An arginine projects from one of the target's helices, with a largely nonpolar stretch of surface beside it and more arginines beyond. The target is an alpha/beta hydrolase family protein from Loktanella, possibly just one domain of it. The binder is a 66-residue minibinder with two helices joined by a long, aspartate-rich loop. Every structure here, and every gain, loss or tie, is computed rather than measured.

Target: MSVPVRVFDGDHLRADLVRRGGRVLCVTFDYRRLDRAGFGAMTPSGRIAAAGQDQLMIATRNNDWFVNPDTTALEAVCRSLRHDYAAARALGFSMGGFGAFRMAESLSLGHVVAVSPQVSIAPGVVPFETRYRREALGFDADLGAMAGRHDPRLQGVILCDSLNLPDLTHARMLQVLFPAVRLIRLPGGGHPCTRVLRAAGRSGLIQRLAFGEAWAAGALQRAHRLARGGQPDYWRALSRATAARRPDLATAARQRAAILAAAATGGVDGDPDSA

Starting binder: DDDDDNEDLYRKYMIKLKKFMKKIAARDDDDDDDDDDDDDDDDDEELEELGREVFKLYMKLLRNRR

Co-folded model of the target and the binder:
Amino acid sequence: MSVPVRVFDGDHLRADLVRRGGRVLCVTFDYRRLDRAGFGAMTPSGRIAAAGQDQLMIATRNNDWFVNPDTTALEAVCRSLRHDYAAARALGFSMGGFGAFRMAESLSLGHVVAVSPQVSIAPGVVPFETRYRREALGFDADLGAMAGRHDPRLQGVILCDSLNLPDLTHARMLQVLFPAVRLIRLPGGGHPCTRVLRAAGRSGLIQRLAFGEAWAAGALQRAHRLARGGQPDYWRALSRATAARRPDLATAARQRAAILAAAATGGVDGDPDSA
Amino acid sequence: DDDDDNEDLYRKYMIKLKKFMKKIAARDDDDDDDDDDDDDDDDDEELEELGREVFKLYMKLLRNRR
């Protein structure tokens, strides 16, 4: 097994490449970490390894959506590296989903899977997005802009909790820029929208989809649908999403969440939402 | 005048973005039925048109921010 090689080493961005002689470059991105203290470790994917493909792991020092003084220099390395491969595919979660779309041109990606991605965090572009206002203070909206540098032929999938209006709005804005990218709704999945899949032990379907197994799209939708009704957080999300328009449904969903929470552990401490 | 034009452009952007978001919200889980609805036949096209207009205004805002 090849050891990762540092192919970009900047003050704000790093990229590590695992070479296996593959003709497909599989790109994975870091995600937002609430307790971030510099660069985190990125572990090579066992599924990419089993497929014999090369992996490029892109990490950032801060929760900056990969938009920083190193962005352009990393893009130059990505353009050069890309020449060694017949195809490139990417997977990213939240901030990493933004990174996948923002760097798709420099990586000449043919396919992306993005889980709960953002189109931007700039308040002037996405005033509905209030979760990342601190990080947005240093965000260069022009350097972070995808419009004007994107390839609209990019194919892929966005996974999104459709009960989360900000996340759904991001997804729909991304589809305007990338009309060949399909939206898969995982209602009540949370942020990232795959929490139900993780609780059901089906997170592996996401990497299968990202790195070539198109059948996994239907499988993850079915797995989410089958498992979501047993999750109190699904019913809480449904209650919040329907409160104004369908108050009777919202009340019933809140009651269902309480019943499920009581039956499971008799008052397990609530889980905080992750960002 | 340029500042006034940019403020007007941003107001237009916000109006279109709000319309876009309202259309998204109205089409949410209420439309997960896969039957063909007569009242829904052109809504995808309207949403796509709204989205294109949002980004056209956004691109103008980017070019004018100097």

That arginine is R172; all residues numbered above 66 belong to the target. The binder's first helix lies across P127, F128, L165, T169 and R172, while its second meets M173, V176, L177 and D142. The baseline is the best design so far, beginning with this one.

## Trial 1

The D29N variant is predicted to bind more strongly than the baseline. At the end of the first helix, D29 has no steady contact. N29 hydrogen-bonds to the backbone of target S162 and makes a backbone hydrogen bond with R245, while neighbouring D28 gains salt bridges to R172 and R185. A neutral amide may help this crowded run of acids settle against the target. D29N is kept.

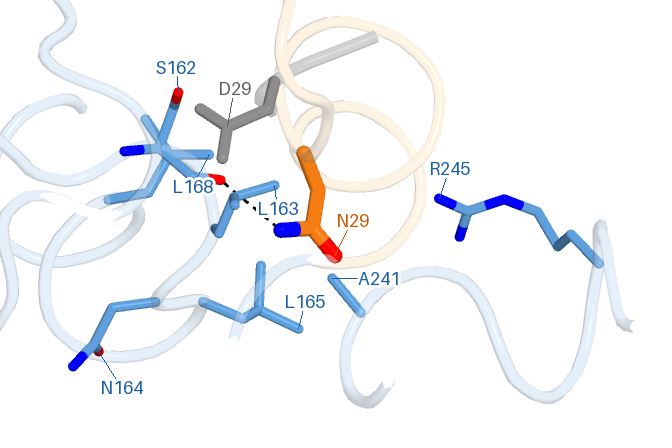
D29N near target S162 and R245, with the old binder laid onto the new pose, the old side chain gray, the new one orange and target residues blue. In every panel, a dashed line is a polar contact in that particular model; some don't hold up in repeat predictions, and the text doesn't count them.

## Trial 2

Under I24L, the modelled interface weakens. Both side chains sit in the first helix against target L168, T169 and R172. Nearby, F20 trades M173 for T169, and M21 gains L165. The contacts do not clearly explain the loss, though isoleucine's branching may fit better. I24 stays.

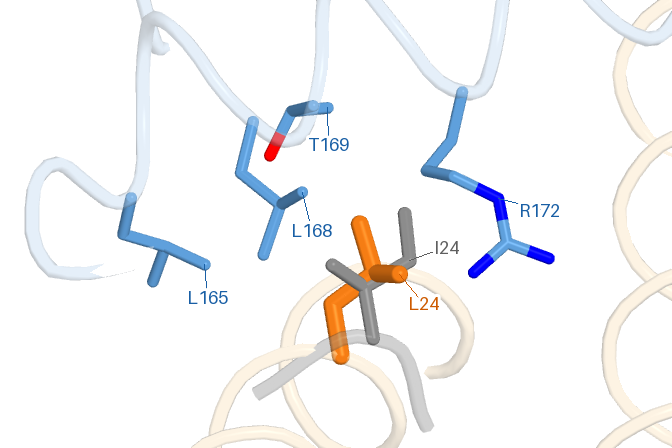
I24L beside target L168, T169 and R172.

## Trial 3

With D28E+L47A+E48K+V54I, the computed interface binds better. E28 keeps the salt bridge to target R185 and now also lies against it, but gives up R172. In the second helix, A47 loses a faint contact with R172, position 48 stays clear of the target, and I54 grazes M173 as valine did.

The pose shifts: Y10 gains a hydrogen bond to the G124 backbone and D40 pairs with R172, while D31 and D33 lose polar contacts. No single change can take the credit, and all four enter the baseline.

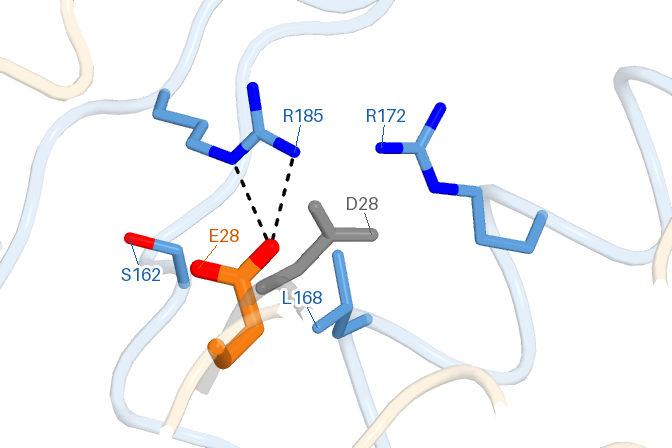
D28E among target S162, L168, R172 and R185.

## Trial 4

Following D39E+D40Y+D42L+F55I, the target is expected to be bound less well. In the loop, E39 pairs with target R182 and L42 rests on R172. Y40 exchanges aspartate's R172 salt bridge and Q175 hydrogen bond for packing on R185 and a backbone bond with L183. In the second helix, I55 no longer reaches M173, and F20 loses it too. Lost charge pairing or thinner packing could be responsible. The baseline stands.

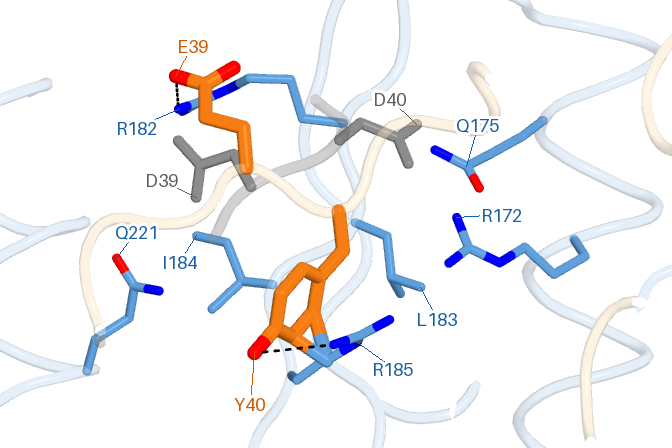
D40Y and D39E near target R172, R182, L183 and R185.

## Trial 5

Once M21D+D34S+Y58R is made, the predicted interaction is severely undermined, and the binder cannot be placed reliably. In the baseline, M21 rests on target F128 and T169, Y58 covers V125 and A145 and bonds to the A141 backbone, and D34 only brushes R225 and R228. Putting charges into both helices' packing sites is a likely cause. None is kept.

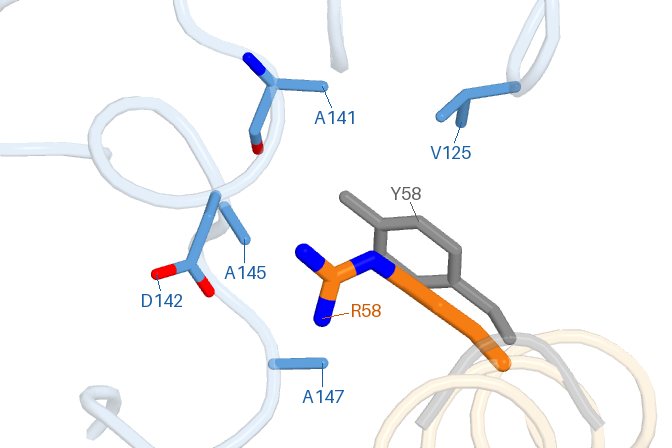
Y58R near target V125, A141 and A145, with the variant laid onto the earlier pose.

## Trial 6

M14L+D34W+D42E+L62Y is roughly neutral for predicted affinity. In the loop, W34 finds target L163, L238 and T242, while position 42 remains out of contact. On the helices, L14 and Y62 loosen the contacts with P127 and D142, respectively, and Y58 loses its hydrogen bond. Gains and losses may cancel. The baseline is unchanged.

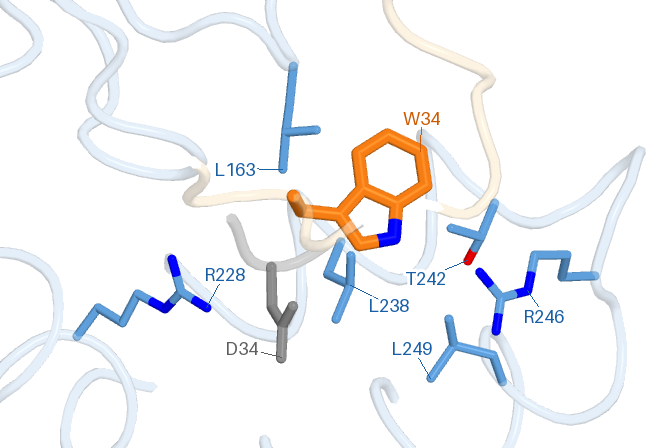
D34W beside target L163, L238 and T242.

## Trial 7

Against the baseline, D31H+D33Y+L62R is predicted to be the stronger binder. Neither loop aspartate has a steady contact. H31 now lies against target R185, and Y33 nestles among L163, P187 and L238; they also make backbone hydrogen bonds with R246 and R228, respectively.

In the second helix, L62 merely rests on acidic D142. R62 forms a salt bridge with it, packs against A145 and bonds to the A147 backbone. E28 also gains a hydrogen bond to S162, although D40 releases R172. Rings on nonpolar surface and a complementary charge both plausibly help. All three changes are carried forward.

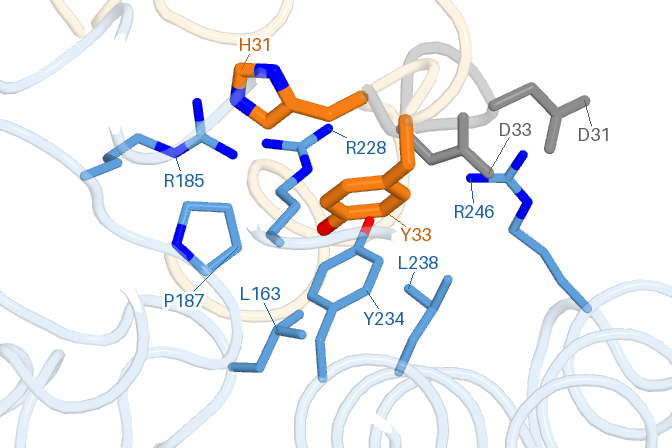
D33Y and D31H near target L163, R185, P187 and L238.

## Trial 8

Under Y10A+M21S+I24D, the computed interface becomes far weaker, with no dependable pose. These changes strip the first helix's binding face: Y10 lies on target G124, M21 on F128, L165 and T169, and I24 on L165, L168, T169 and R172. Smaller or polar replacements probably cannot cover that surface. All are dropped.

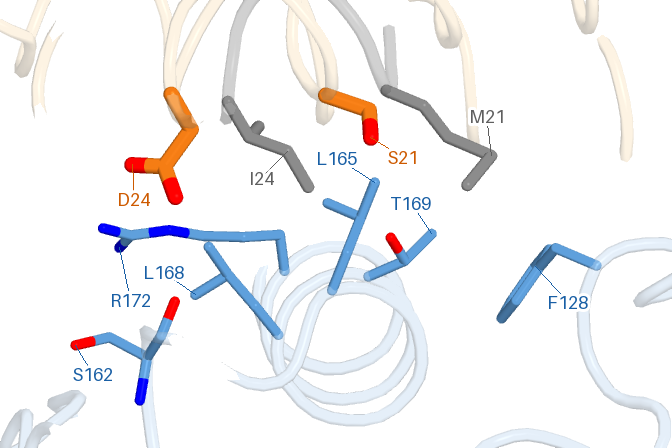
I24D and M21S near target F128, L165 and T169, with the variant laid onto the earlier pose.

## Trial 9

The K23R+E28D+Y33D+R62K variant binds worse in the model. Position 23 stays off the target. D28 gains R172 but loses S162, and D33 abandons the tyrosine's contacts. K62 still touches D142 but lacks arginine's salt bridge and backbone bond, so a positive charge alone may not suffice. With several losses at once, the cause is unresolved. The baseline holds.

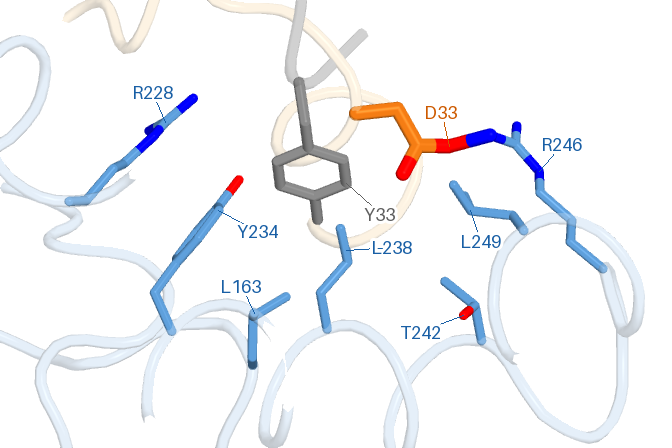
Y33D near target L163, R228 and L238.

## Trial 10

After K18E, the target is predicted to be bound about as well as before. Neither side chain at this first-helix position makes steady contact, which probably explains why reversing the charge matters so little. K18 is retained.

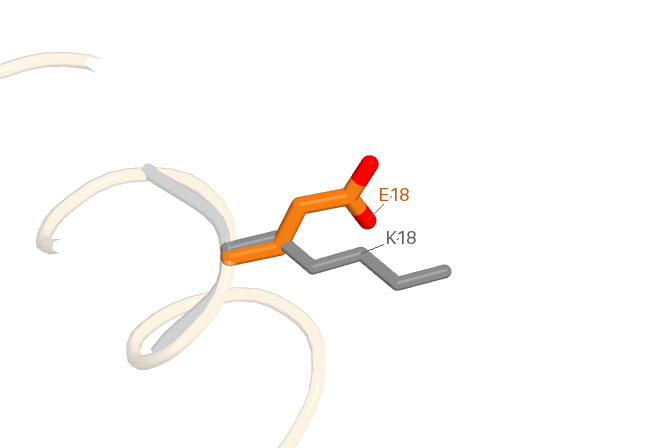
K18E, with no target residue close enough to be drawn.

## Trial 11

With E28K, the modelled interaction is weakened. Lysine rests against target S162 and L163 but loses glutamate's hydrogen bond to S162 and salt bridge to R185. Y33 also slips off L163 and P187. A positive charge seems poorly suited to this arginine-rich region. E28 stays.

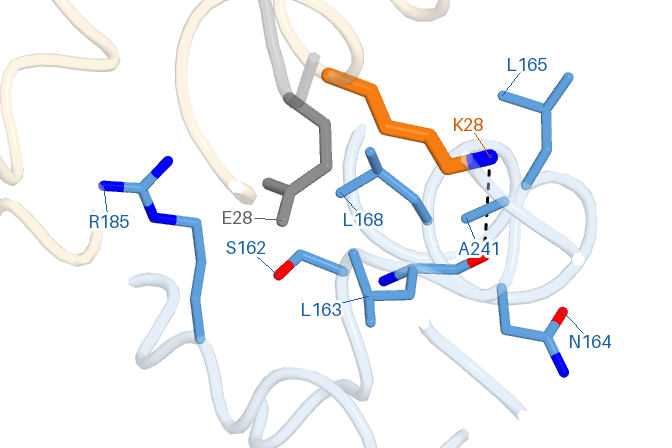
E28K near target S162, L163 and R185.

## Trial 12

E28D reduces predicted affinity. The shorter acid forms salt bridges with target R172 and R185 and touches L168, yet loses S162. Farther along, N29, Y33 and D39 lose contacts with R245, P187 and Q221, respectively. Glutamate's extra reach apparently matters as well as its charge, perhaps by positioning the loop. E28 remains.

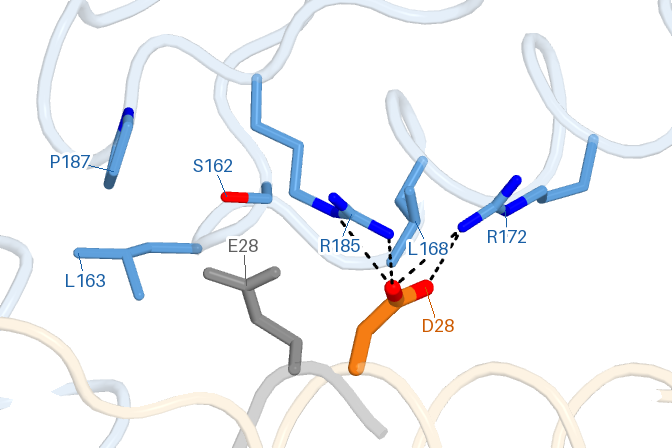
E28D among target S162, L168, R172 and R185.

## Trial 13

N29D+G51A+M59E is predicted to bind far more weakly than the baseline. D29 adds a salt bridge to target R245, but E28 loses S162 and D41 loses R172. In the second helix, A51 presses more closely on V176, and E59 largely withdraws from A147, where methionine packs. The contacts do not fully explain so large a drop, though the charge at 59 is a plausible contributor. None is adopted.

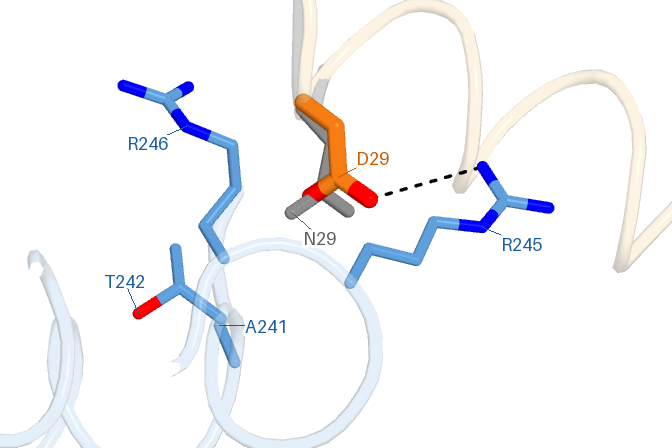
N29D near target R245 and R246.

## Trial 14

Under L9E+Y33D+F55I+R62L, the interface is expected to weaken. Position 9 has no steady contact either way. D33 vacates the target's L163, P187 and L238 patch, I55 loses M173, and L62 only skims D142 and A145. E28 also leaves S162. Any of these losses could contribute, and the baseline is retained.

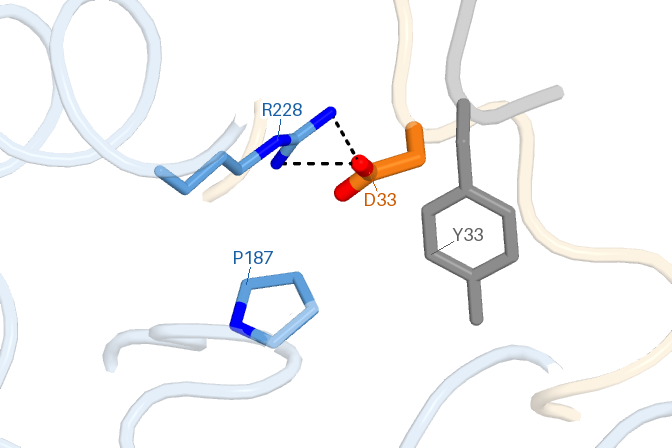
Y33D near target P187 and R228, with the old binder laid onto the new pose.

## Trial 15

For I54V, the computed interface binds about the same. Either side chain only grazes target M173 from the second helix. This suggests that V54I contributed little in trial 3, although the surrounding design has since changed. I54 stays.

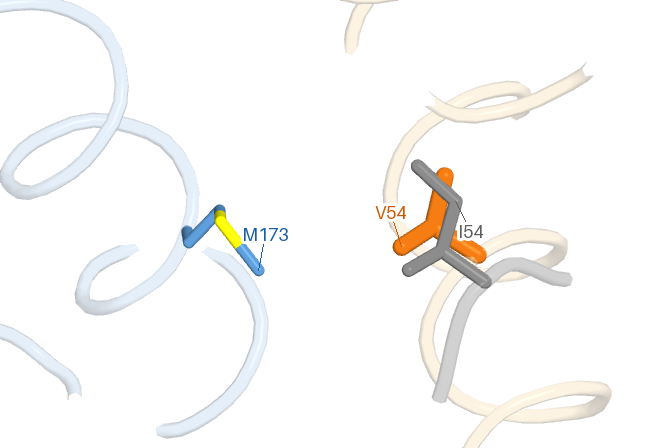
I54V beside target M173.

## Trial 16

Following Y13D+M21H+A26D+G51V, predicted binding is far worse, and no trustworthy pose emerges. In the baseline, Y13 lies on target V125 and bonds to its backbone, M21 covers F128, L165 and T169, and A26 and G51 lightly touch R245 and V176, respectively. Lost nonpolar packing or crowding at 51 could be to blame. The changes are discarded.

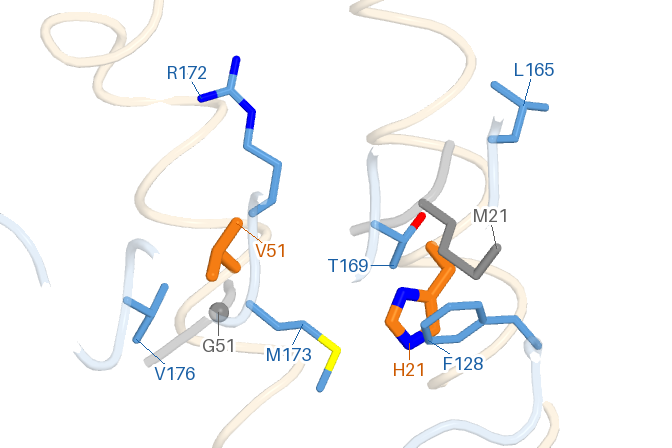
M21H and G51V near target F128, L165, T169 and V176.

## Trial 17

Once M14S+L17I+D35L+F55M is made, the predicted interaction weakens. S14 and I17 both lose target P127. M55 keeps phenylalanine's partners, and loop position 35 still only brushes R225. Elsewhere, E28 loses S162 and R27 comes near the like-charged R185. Uncovering P127 may contribute, but it is not tested alone. The baseline stands.

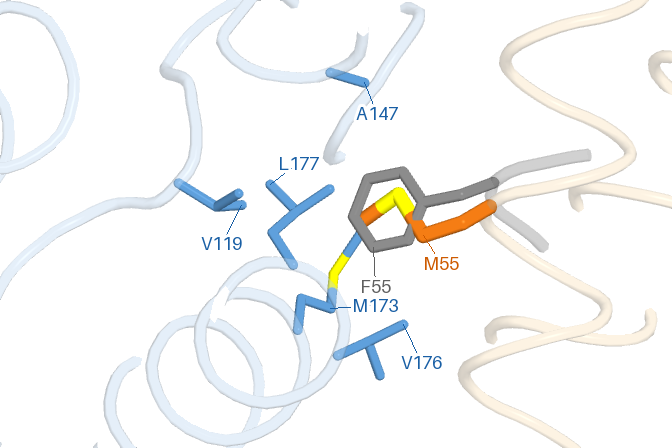
F55M beside target M173, V176 and L177.

## The best design

The best design comes from trial 7. It carries D28E+D29N+D31H+D33Y+L47A+E48K+V54I+L62R and is predicted to bind far better than the start, with a confidently modelled interface.

Final binder: DDDDDNEDLYRKYMIKLKKFMKKIAARENDHDYDDDDDDDDDDDEEAKELGREIFKLYMKLRRNRR

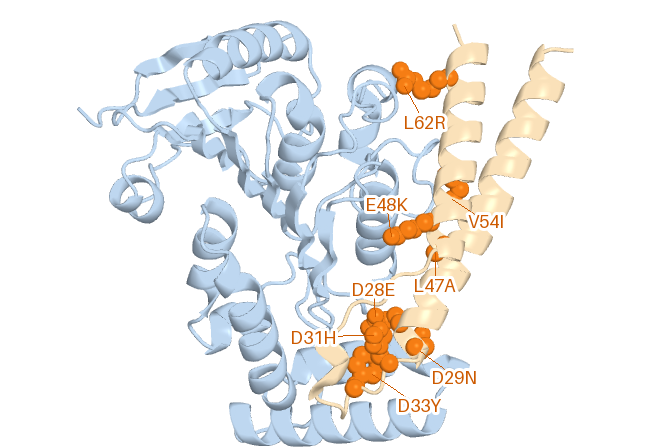
The whole final complex, with the target pale blue, the binder pale orange and side chains that differ from the start as orange spheres.

## What this target wants

The predictions favor a broad nonpolar and aromatic face on both helices. Binder Y10, Y13, M14 and L17 cover the target loop from G124 to F128, while F20, M21 and I24 cover the helix from L165 to M173. F55 spans M173, V176 and L177, and Y58 and M59 meet A147. At 24, isoleucine is preferred even to leucine.

Around this face, they favor glutamate at 28 for target S162 and R185, and neutral asparagine at 29. Histidine at 31, tyrosine at 33 for the L163, P187 and L238 patch, and arginine at 62 opposite D142 are supported as a group. Loop acids D39 and D41 pair with R225 and R172. Positions 18 and 54 tolerate the changes tried.

The predictions disfavor a shorter acid or a lysine at 28. They also disfavor small, polar or charged replacements on the packing face: every variant altering M21 loses its pose, though always alongside other changes. An added salt bridge does not by itself predict a gain, even on this arginine-rich target.